Q: How can a binder grip a surface of strands and loops where hydrophobic side chains lie among acids and amides that are already well served by water? The target is a spore coat protein U domain-containing protein from Oceanicoccus, and the binder is a nanobody.

Target sequence: MKTPWTLLLLLLLSAPNSWALELAANARVNIVKAIDISLVSELDFGNISELNGTCTMGSSGTLSASDGQDCSGTSTPGVFQVAGTNGQTIIMNVTAGAAVDGINFTPKIDGSNTRTLVDGNANIEIIGHLTLSDTTLGDKNIAYTVTANYQ

Starting nanobody: QVQLVESGGGLVQAGGSLRLSCAASGRISSSYNFGWFRQAPGKERDIVAAILGDNGSTYYADSVKGRFTISRDNAKNTVYLQMNSLKPEDTAVYYCNARDGPGRAFRRDSSWGQGTQVTVSS

Predicted starting complex, target first:
């Protein structure tokens, strides 16, 4: 037959006693990898034969011409890879550079401006359009900028 | 200045595997970046995979992640593309491209190989 030691266990179960005079709280921090952006393949409109008009690059680098332009040829979108902490979401932006020789490039991210990193990375394609106003013959290089931040 | 020769293409059933090779000759260093591109009829050349010379970092197009693996053998100046779980959509001519120097992105006007045909039957 048991002795009444069960009453001692009930007394030992009396809870510790946080009073409203103090409040435990936590600071939070999330440590992430620095974002790295790599240019994998250059954006290229290819050969353009008219000195005026507009050349638009759509998804997969498909070209269309307007305003008297002829830009039907081999082209490539700009291909970038962003790297960071796996599972985090990044938000991206593109910014046009200065016009070059009467040529303006208006960049656009293909698809959403956000990516969730899978295996620590995500792919970005840049497309957009050229607007040409009395340019000259020759190779042209027009700058643009890609930025990425954790959301 | 760099010559590239692709090989290893062929006909394979869906779900099958192939390994492509890109042999490089000429002035090649371990700092060269290598890329595989593909072109289906009526389509542009699309990048498939790349391996960077500076640290061996790899890039994969979303359509091939988890199925394709790029690797290199610096002693042989050869880059490989292991293609697993092949789909009819992978049917294309596969081209190799190489670019010297860290941070040098691939350019359309760089040297290309002749290409190797990959055909995936359903």
């Amino acid at each position: 037959m048991k002795t009444p030691w069960t009453l001692l266990l009930l007394l030992l179960l009396s809870a510790p006693n946080s009073w409203a005079l103090e409040l435990a709280a936590n600071a939070r921090v999330n440590i992430v990898k620095a974002i790295d952006i790599s240019l994998v393949s250059e954006l290229d409109f290819g050969n353009i034969s008219e000195l005026n008009g507009t050349c638009t690059m759509g998804s997969s680098g498909t070209l269309s011409a307007s305003d008297g332009q002829d830009c039907s040829g081999t082209s490539t979108p700009g291909v970038f890879q962003v790297a960071g902490t796996n599972g985090q979401t990044i938000i991206m932006n593109v910014t046009a550079g200065a016009a070059v020789d009467g040529i303006n490039f208006t960049p656009k991210i293909d698809g959403s401006n956000t990516r969730t990193l899978v295996d620590g990375n995500a792919n970005i394609e840049i497309i957009g359009h050229l607007t040409l106003s009395d340019t000259t013959l020759g190779d042209k290089n027009i700058a643009y900028t890609v930025t990425a931040n954790y959301q | 200045q760099v010559q590239l020769v692709e090989s290893g293409g062929g006909l394979v059933q869906a779900g099958g595997s192939l390994r492509l090779s890109c042999a490089a000759s000429g002035r090649i260093s371990s700092s060269y970046n290598f890329g595989w591109f593909r072109q289906a009829p009526g389509k542009e050349r699309d990048i498939v995979a790349a391996i960077l010379g500076d640290n061996g970092s790899t890039y994969y197009a979303d359509s091939v992640k988890g199925r394709f693996t790029i690797s290199r053998d610096n002693a042989k100046n050869t880059v490989y593309l292991q293609m697993n779980s092949l789909k009819p959509e992978d049917t294309a001519v596969y081209y190799c491209n190489a670019r010297d120097g860290p941070g040098r992105a691939f350019r359309r006007d760089s040297s290309w190989g002749q290409g190797t045909q990959v055909t995936v039957s359903s």

A: It has to cover the hydrophobic groups while giving buried polar groups new partners. All structures and shifts in binding described here come from computation, not measurement. Each variant changes the reference, the best nanobody so far, and numbering runs sequentially along each chain, with no antibody scheme.

Q: What happens in CDR3 with asparagine in place of Ala105 and glutamine in place of Arg108?

A: Ala105 rests against target Leu39, Val40 and Ser41, while Arg108 forms a salt bridge with target Asp44 and a hydrogen bond to the Thr74 backbone. The variant ranks far worse and cannot be placed reliably on the target. Crowding, lost charge or both could be responsible.

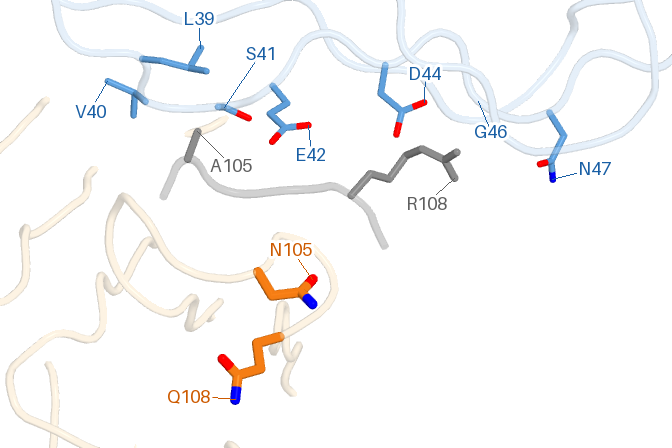
Asparagine in place of Ala105 and glutamine in place of Arg108 near target Val40 and Asp44, with old side chains gray, new ones orange and target residues blue. In every panel, a dashed line is a polar contact in that particular model; the discussion ignores those that don't recur across predictions.

Q: And serine in place of Tyr59, in CDR2?

A: Tyr59 lies against target Val40, Val79, Gln81 and Asn123. The predicted effect is strongly negative, leaving the binding geometry uncertain. Serine is probably too small to cover the valines as the ring does.

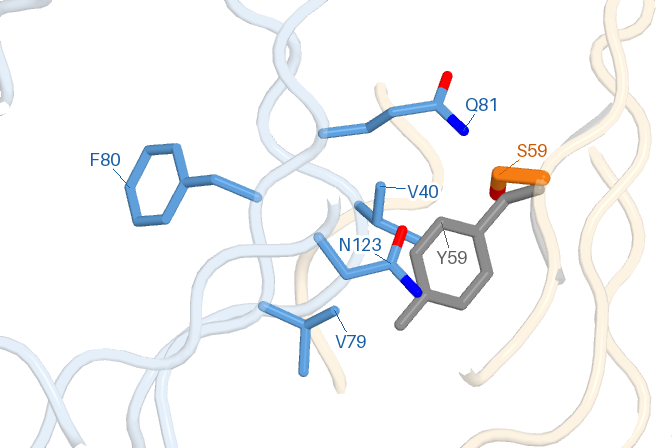
Serine in place of Tyr59, beside target Val40 and Val79.

Q: What about leucine in place of Tyr59 and histidine in place of Arg107?

A: Tyr59 covers that valine patch, and Arg107 in CDR3 pairs with target Glu42. This variant is predicted to bind much more weakly, with no dependable arrangement. Leucine lacks the flat ring and histidine is mostly neutral, so either might contribute.

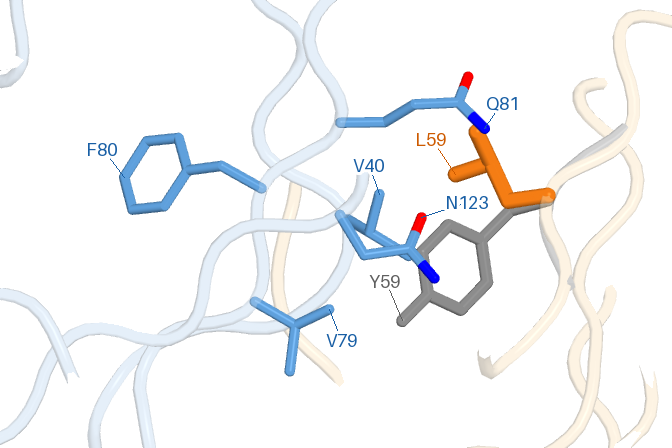
Leucine in place of Tyr59, near target Val79 and Gln81.

Q: Lysine in place of Arg107, with tyrosine in place of Arg108?

A: These arginines pair with target Glu42 and Asp44, respectively. The variant is far inferior by the score, and its contacts are unresolved. Lysine keeps its charge, which casts suspicion on position 108 without isolating it.

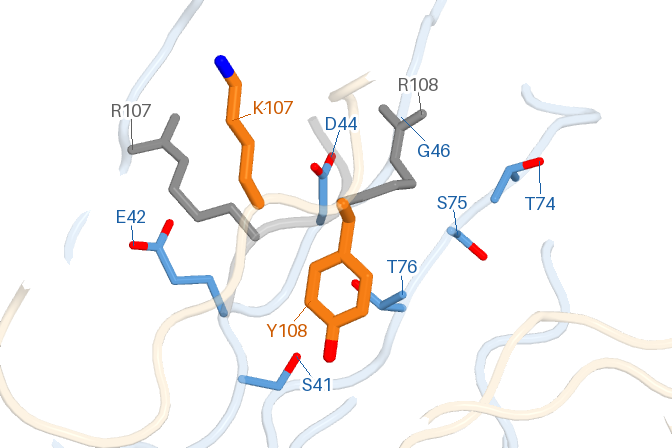
Lysine in place of Arg107 and tyrosine in place of Arg108, near target Glu42 and Asp44.

Q: How does isoleucine in place of Phe106 fare?

A: This CDR3 residue makes backbone-to-backbone hydrogen bonds with target Val40 and Glu42, and leans on Val40. The change ranks far worse, without a convincing complex. Isoleucine is also hydrophobic, so its branched shape or missing ring may be the difficulty.

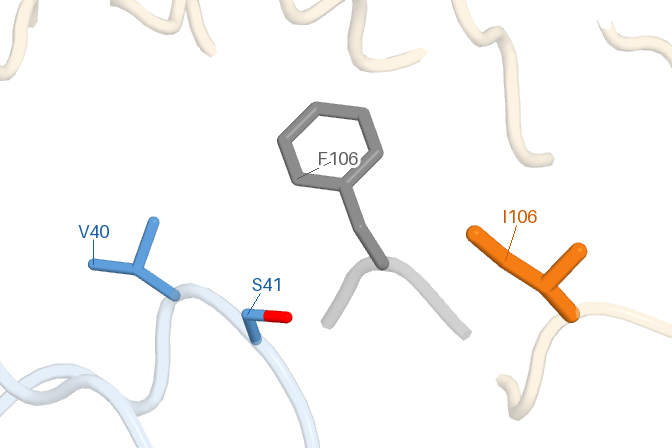
Isoleucine in place of Phe106, beside target Val40 and Ser41.

Q: What of lysine in place of Arg99 and alanine in place of Arg107?

A: Arg99, also in CDR3, grazes target Glu42, the partner of Arg107. The predicted effect is negative, and the placement is uncertain. Less positive charge around that glutamate is a plausible cause.

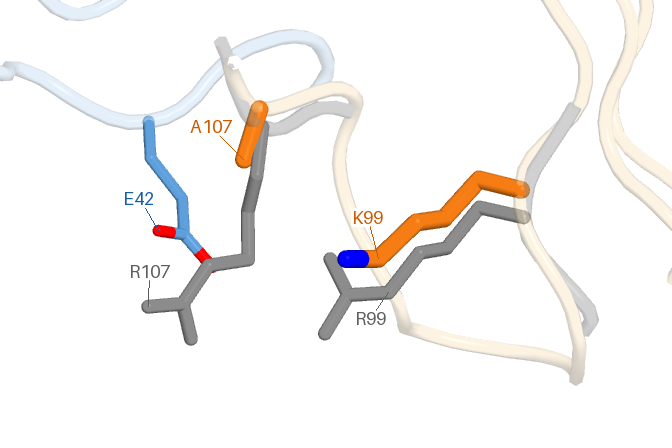
Lysine in place of Arg99 and alanine in place of Arg107, near target Glu42.

Q: Histidine in place of Tyr59, with glutamate in place of Ala105?

A: Both original residues contact target Val40 and its surroundings. Binding is predicted to be much weaker, and no clear docking emerges. The smaller, more polar ring may cover the valines poorly, and glutamate may be repelled by target Glu42.

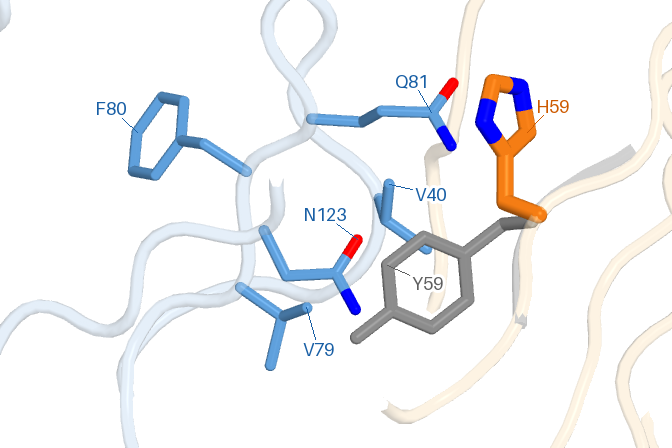
Histidine in place of Tyr59, near target Val40 and Val79.

Q: What about glutamate in place of both Phe106 and Arg108?

A: Phe106 sits against target Val40, and Arg108 pairs with target Asp44. The variant ranks far worse. Its contacts cannot be assigned, but added acids would be expected to repel this acidic loop.

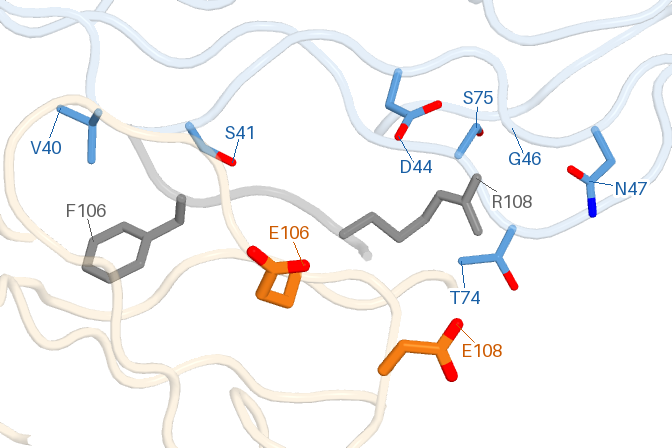
Glutamate in place of Phe106 and Arg108, near target Val40 and Asp44.

Q: And tyrosine in place of Arg99, with valine in place of Arg108?

A: Arg99 brushes target Glu42, while Arg108 reaches target Asp44 and Thr74. The predicted effect is strongly negative, with no trustworthy placement, perhaps because both positive charges disappear. The starting nanobody remains the reference.

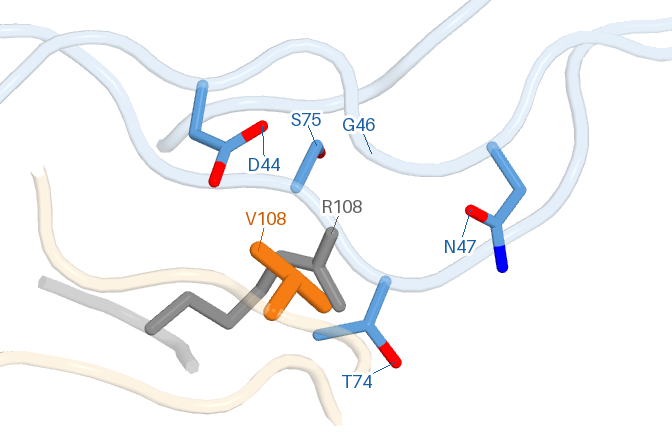
Valine in place of Arg108, near target Asp44 and Thr74.

Q: What does glycine in place of Ala105 do?

A: The alanine lies along target Leu39, Val40 and Ser41. This variant is predicted to bind much more tightly and becomes the reference. Glycine touches those residues and target Glu42 only lightly. Removing the methyl group may relieve crowding or let the loop adopt a better backbone shape.

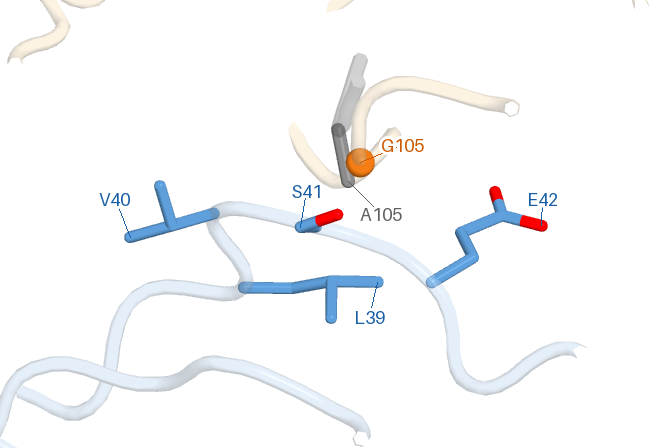
Glycine in place of Ala105, alongside target Leu39 through Glu42.

Q: Valine in place of Leu52, in CDR2?

A: Leu52 just reaches target Ser38. The variant is inferior by the score. Valine makes light contact with target Ser38 and Leu39, which does not explain the decline.

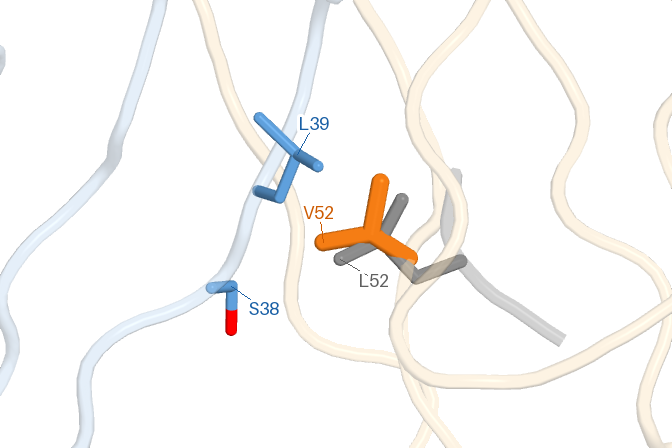
Valine in place of Leu52, near target Ser38 and Leu39.

Q: How about aspartate in place of Gly103 and tyrosine in place of Arg104?

A: Both CDR3 residues skim target Leu39. The pair ranks far worse. Asp103 keeps that light contact, Tyr104 has no lasting partner, and binder Glu44 no longer rests on target Thr74. A more negative, less flexible loop may suit this site poorly.

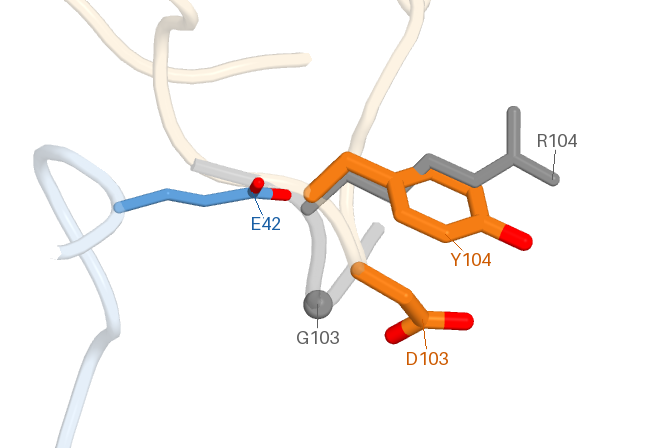
Aspartate in place of Gly103 and tyrosine in place of Arg104, with target Glu42.

Q: Asparagine in place of Ser57 in CDR2, with glutamate in place of Gly101 in CDR3?

A: Neither original residue contacts the target consistently. The predicted effect is positive, and both changes join Gly105 in the reference. Asn57 lightly touches target Asp36, Gln81 and Ala83, while Glu101 finds no steady partner. Binder Asn55 gains a hydrogen bond to target Asp36, and binder Arg104 takes over from Arg107 in pairing with target Glu42. The benefit may therefore come from rearranged neighbors.

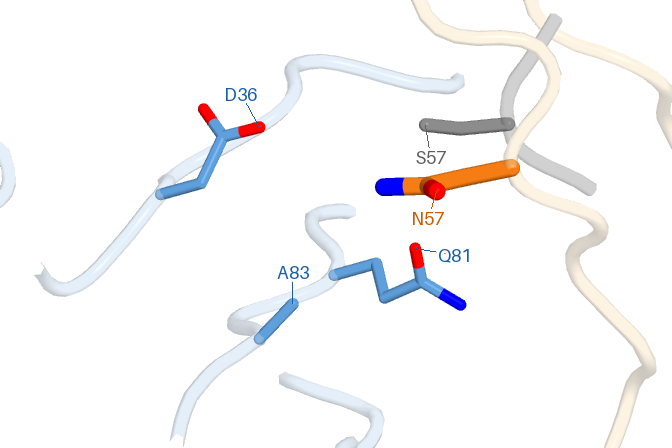
Asparagine in place of Ser57, near target Asp36, Gln81 and Ala83.

Q: What happens with isoleucine in place of Tyr59?

A: In this reference, Tyr59 covers target Val40, Val79 and Asn123. The variant is far inferior by the score and has no reliable bound structure. Hydrophobicity alone apparently cannot substitute for the broad tyrosine ring.

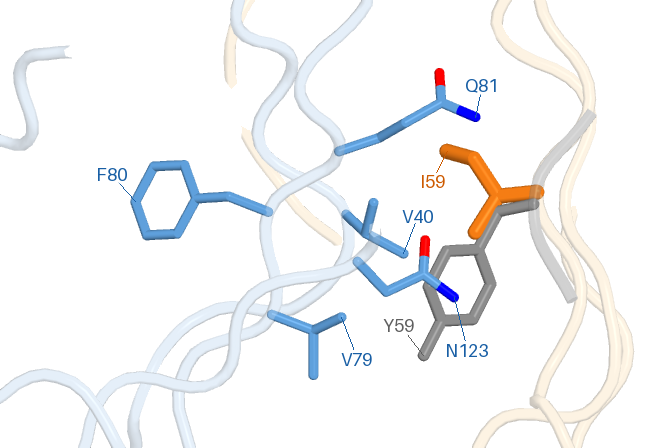
Isoleucine in place of Tyr59, near target Val40, Val79 and Asn123.

Q: And alanine in place of Asn57?

A: Asn57 brushes target Asp36, Gln81 and Ala83. Alanine ranks worse and retains only the touch on Gln81. Binder Arg107 regains target Glu42, but binder Gly105 loses its backbone hydrogen bond to that residue, and binder Arg108 loses contacts with target Thr74 and Ser75. This suggests that asparagine helps seat the wider interface.

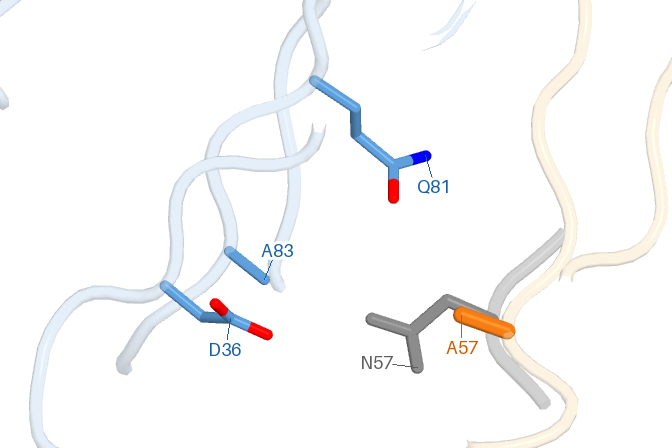
Alanine in place of Asn57, near target Asp36, Gln81 and Ala83.

Q: Tyrosine in place of Gly105, with methionine in place of Phe106?

A: Both backbones hydrogen-bond to target Glu42, and that of Phe106 also to target Val40. The variant is predicted to bind far more weakly, with its geometry unresolved. Bulk at 105 or loss of the ring at 106 could disturb this close backbone pairing.

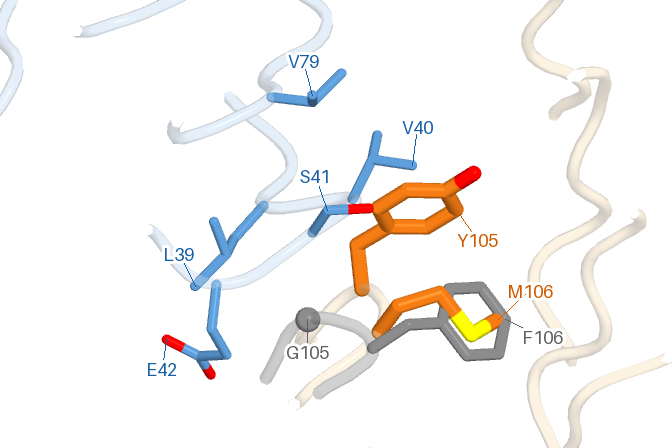
Tyrosine in place of Gly105 and methionine in place of Phe106, near target Val40 and Glu42.

Q: What about leucine in place of Tyr59 and methionine in place of Gly105?

A: Tyr59 covers the target valines, and Gly105 bonds through its backbone to target Glu42. The predicted effect is strongly negative, and no credible complex forms in the model. The missing ring and a crowded loop are both possible causes.

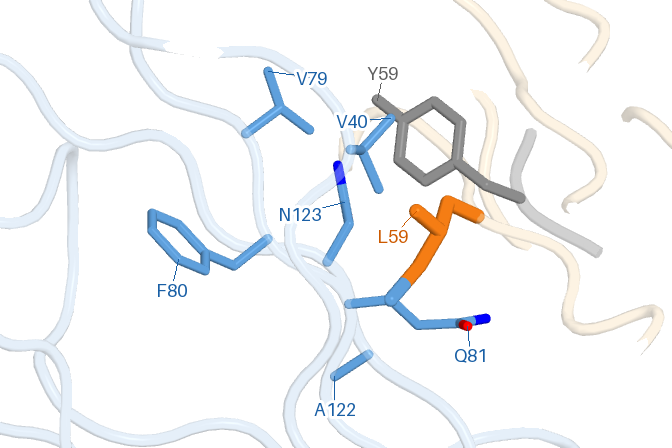
Leucine in place of Tyr59, near target Val40, Val79 and Asn123.

Q: And serine in place of Asp54, with leucine in place of Thr58, both in CDR2?

A: Asp54 has no stable target contact, while the Thr58 backbone hydrogen-bonds to target Gln81. The variant is superior by the score, so both changes are kept. Ser54 makes a hydrogen bond to target Ser38, Leu58 preserves the backbone bond, and binder Phe106 settles against target Val40 again. The new bond or removal of an acid may help, though neither change is tested alone.

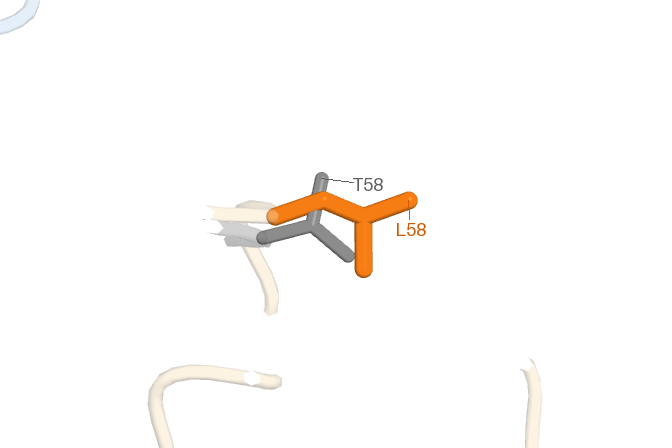
Leucine in place of Thr58, with no target residue close enough to be drawn.

Q: Which design ranks best overall?

A: That latest reference, which ranks far better than the start and has a confidently predicted interface. It carries Ser54, Asn57, Leu58, Glu101 and Gly105.

Final nanobody: QVQLVESGGGLVQAGGSLRLSCAASGRISSSYNFGWFRQAPGKERDIVAAILGSNGNLYYADSVKGRFTISRDNAKNTVYLQMNSLKPEDTAVYYCNARDEPGRGFRRDSSWGQGTQVTVSS

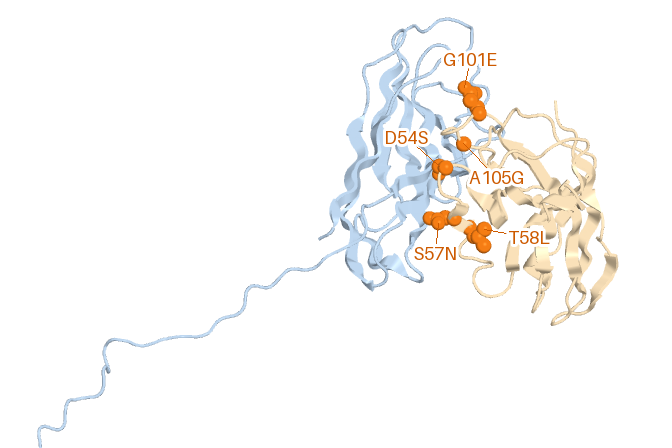
The whole final complex, with the target pale blue, the binder pale orange and side chains that differ from the start as orange spheres.

Q: What does this target want from a binder?

A: The predictions favor aromatic cover for its valines: binder Tyr59 over target Val40 and Val79, and binder Phe106 against Val40, supported by binder Ile47 and Leu52. They favor glycine at binder position 105, where the CDR3 backbone runs close along the target.

They also favor positive charge facing the acidic loop, with binder Arg108 at target Asp44 and binder Arg99 and Arg104 at target Glu42, although these arginines are only ever changed alongside another residue. In CDR2, neutral polar side chains at 54, 55 and 57 suit the area around target Asp36 and Ser38, while the binder backbone at 58 and 60 bonds to target Gln81 and Asn123.

In the binder, the predictions argue against smaller or aliphatic residues at 59, isoleucine at 106, and shorter side chains at 52 and 57. With less certainty, since the evidence comes from paired changes, they disfavor bulk at 105 and acids at the CDR3 positions that face the target.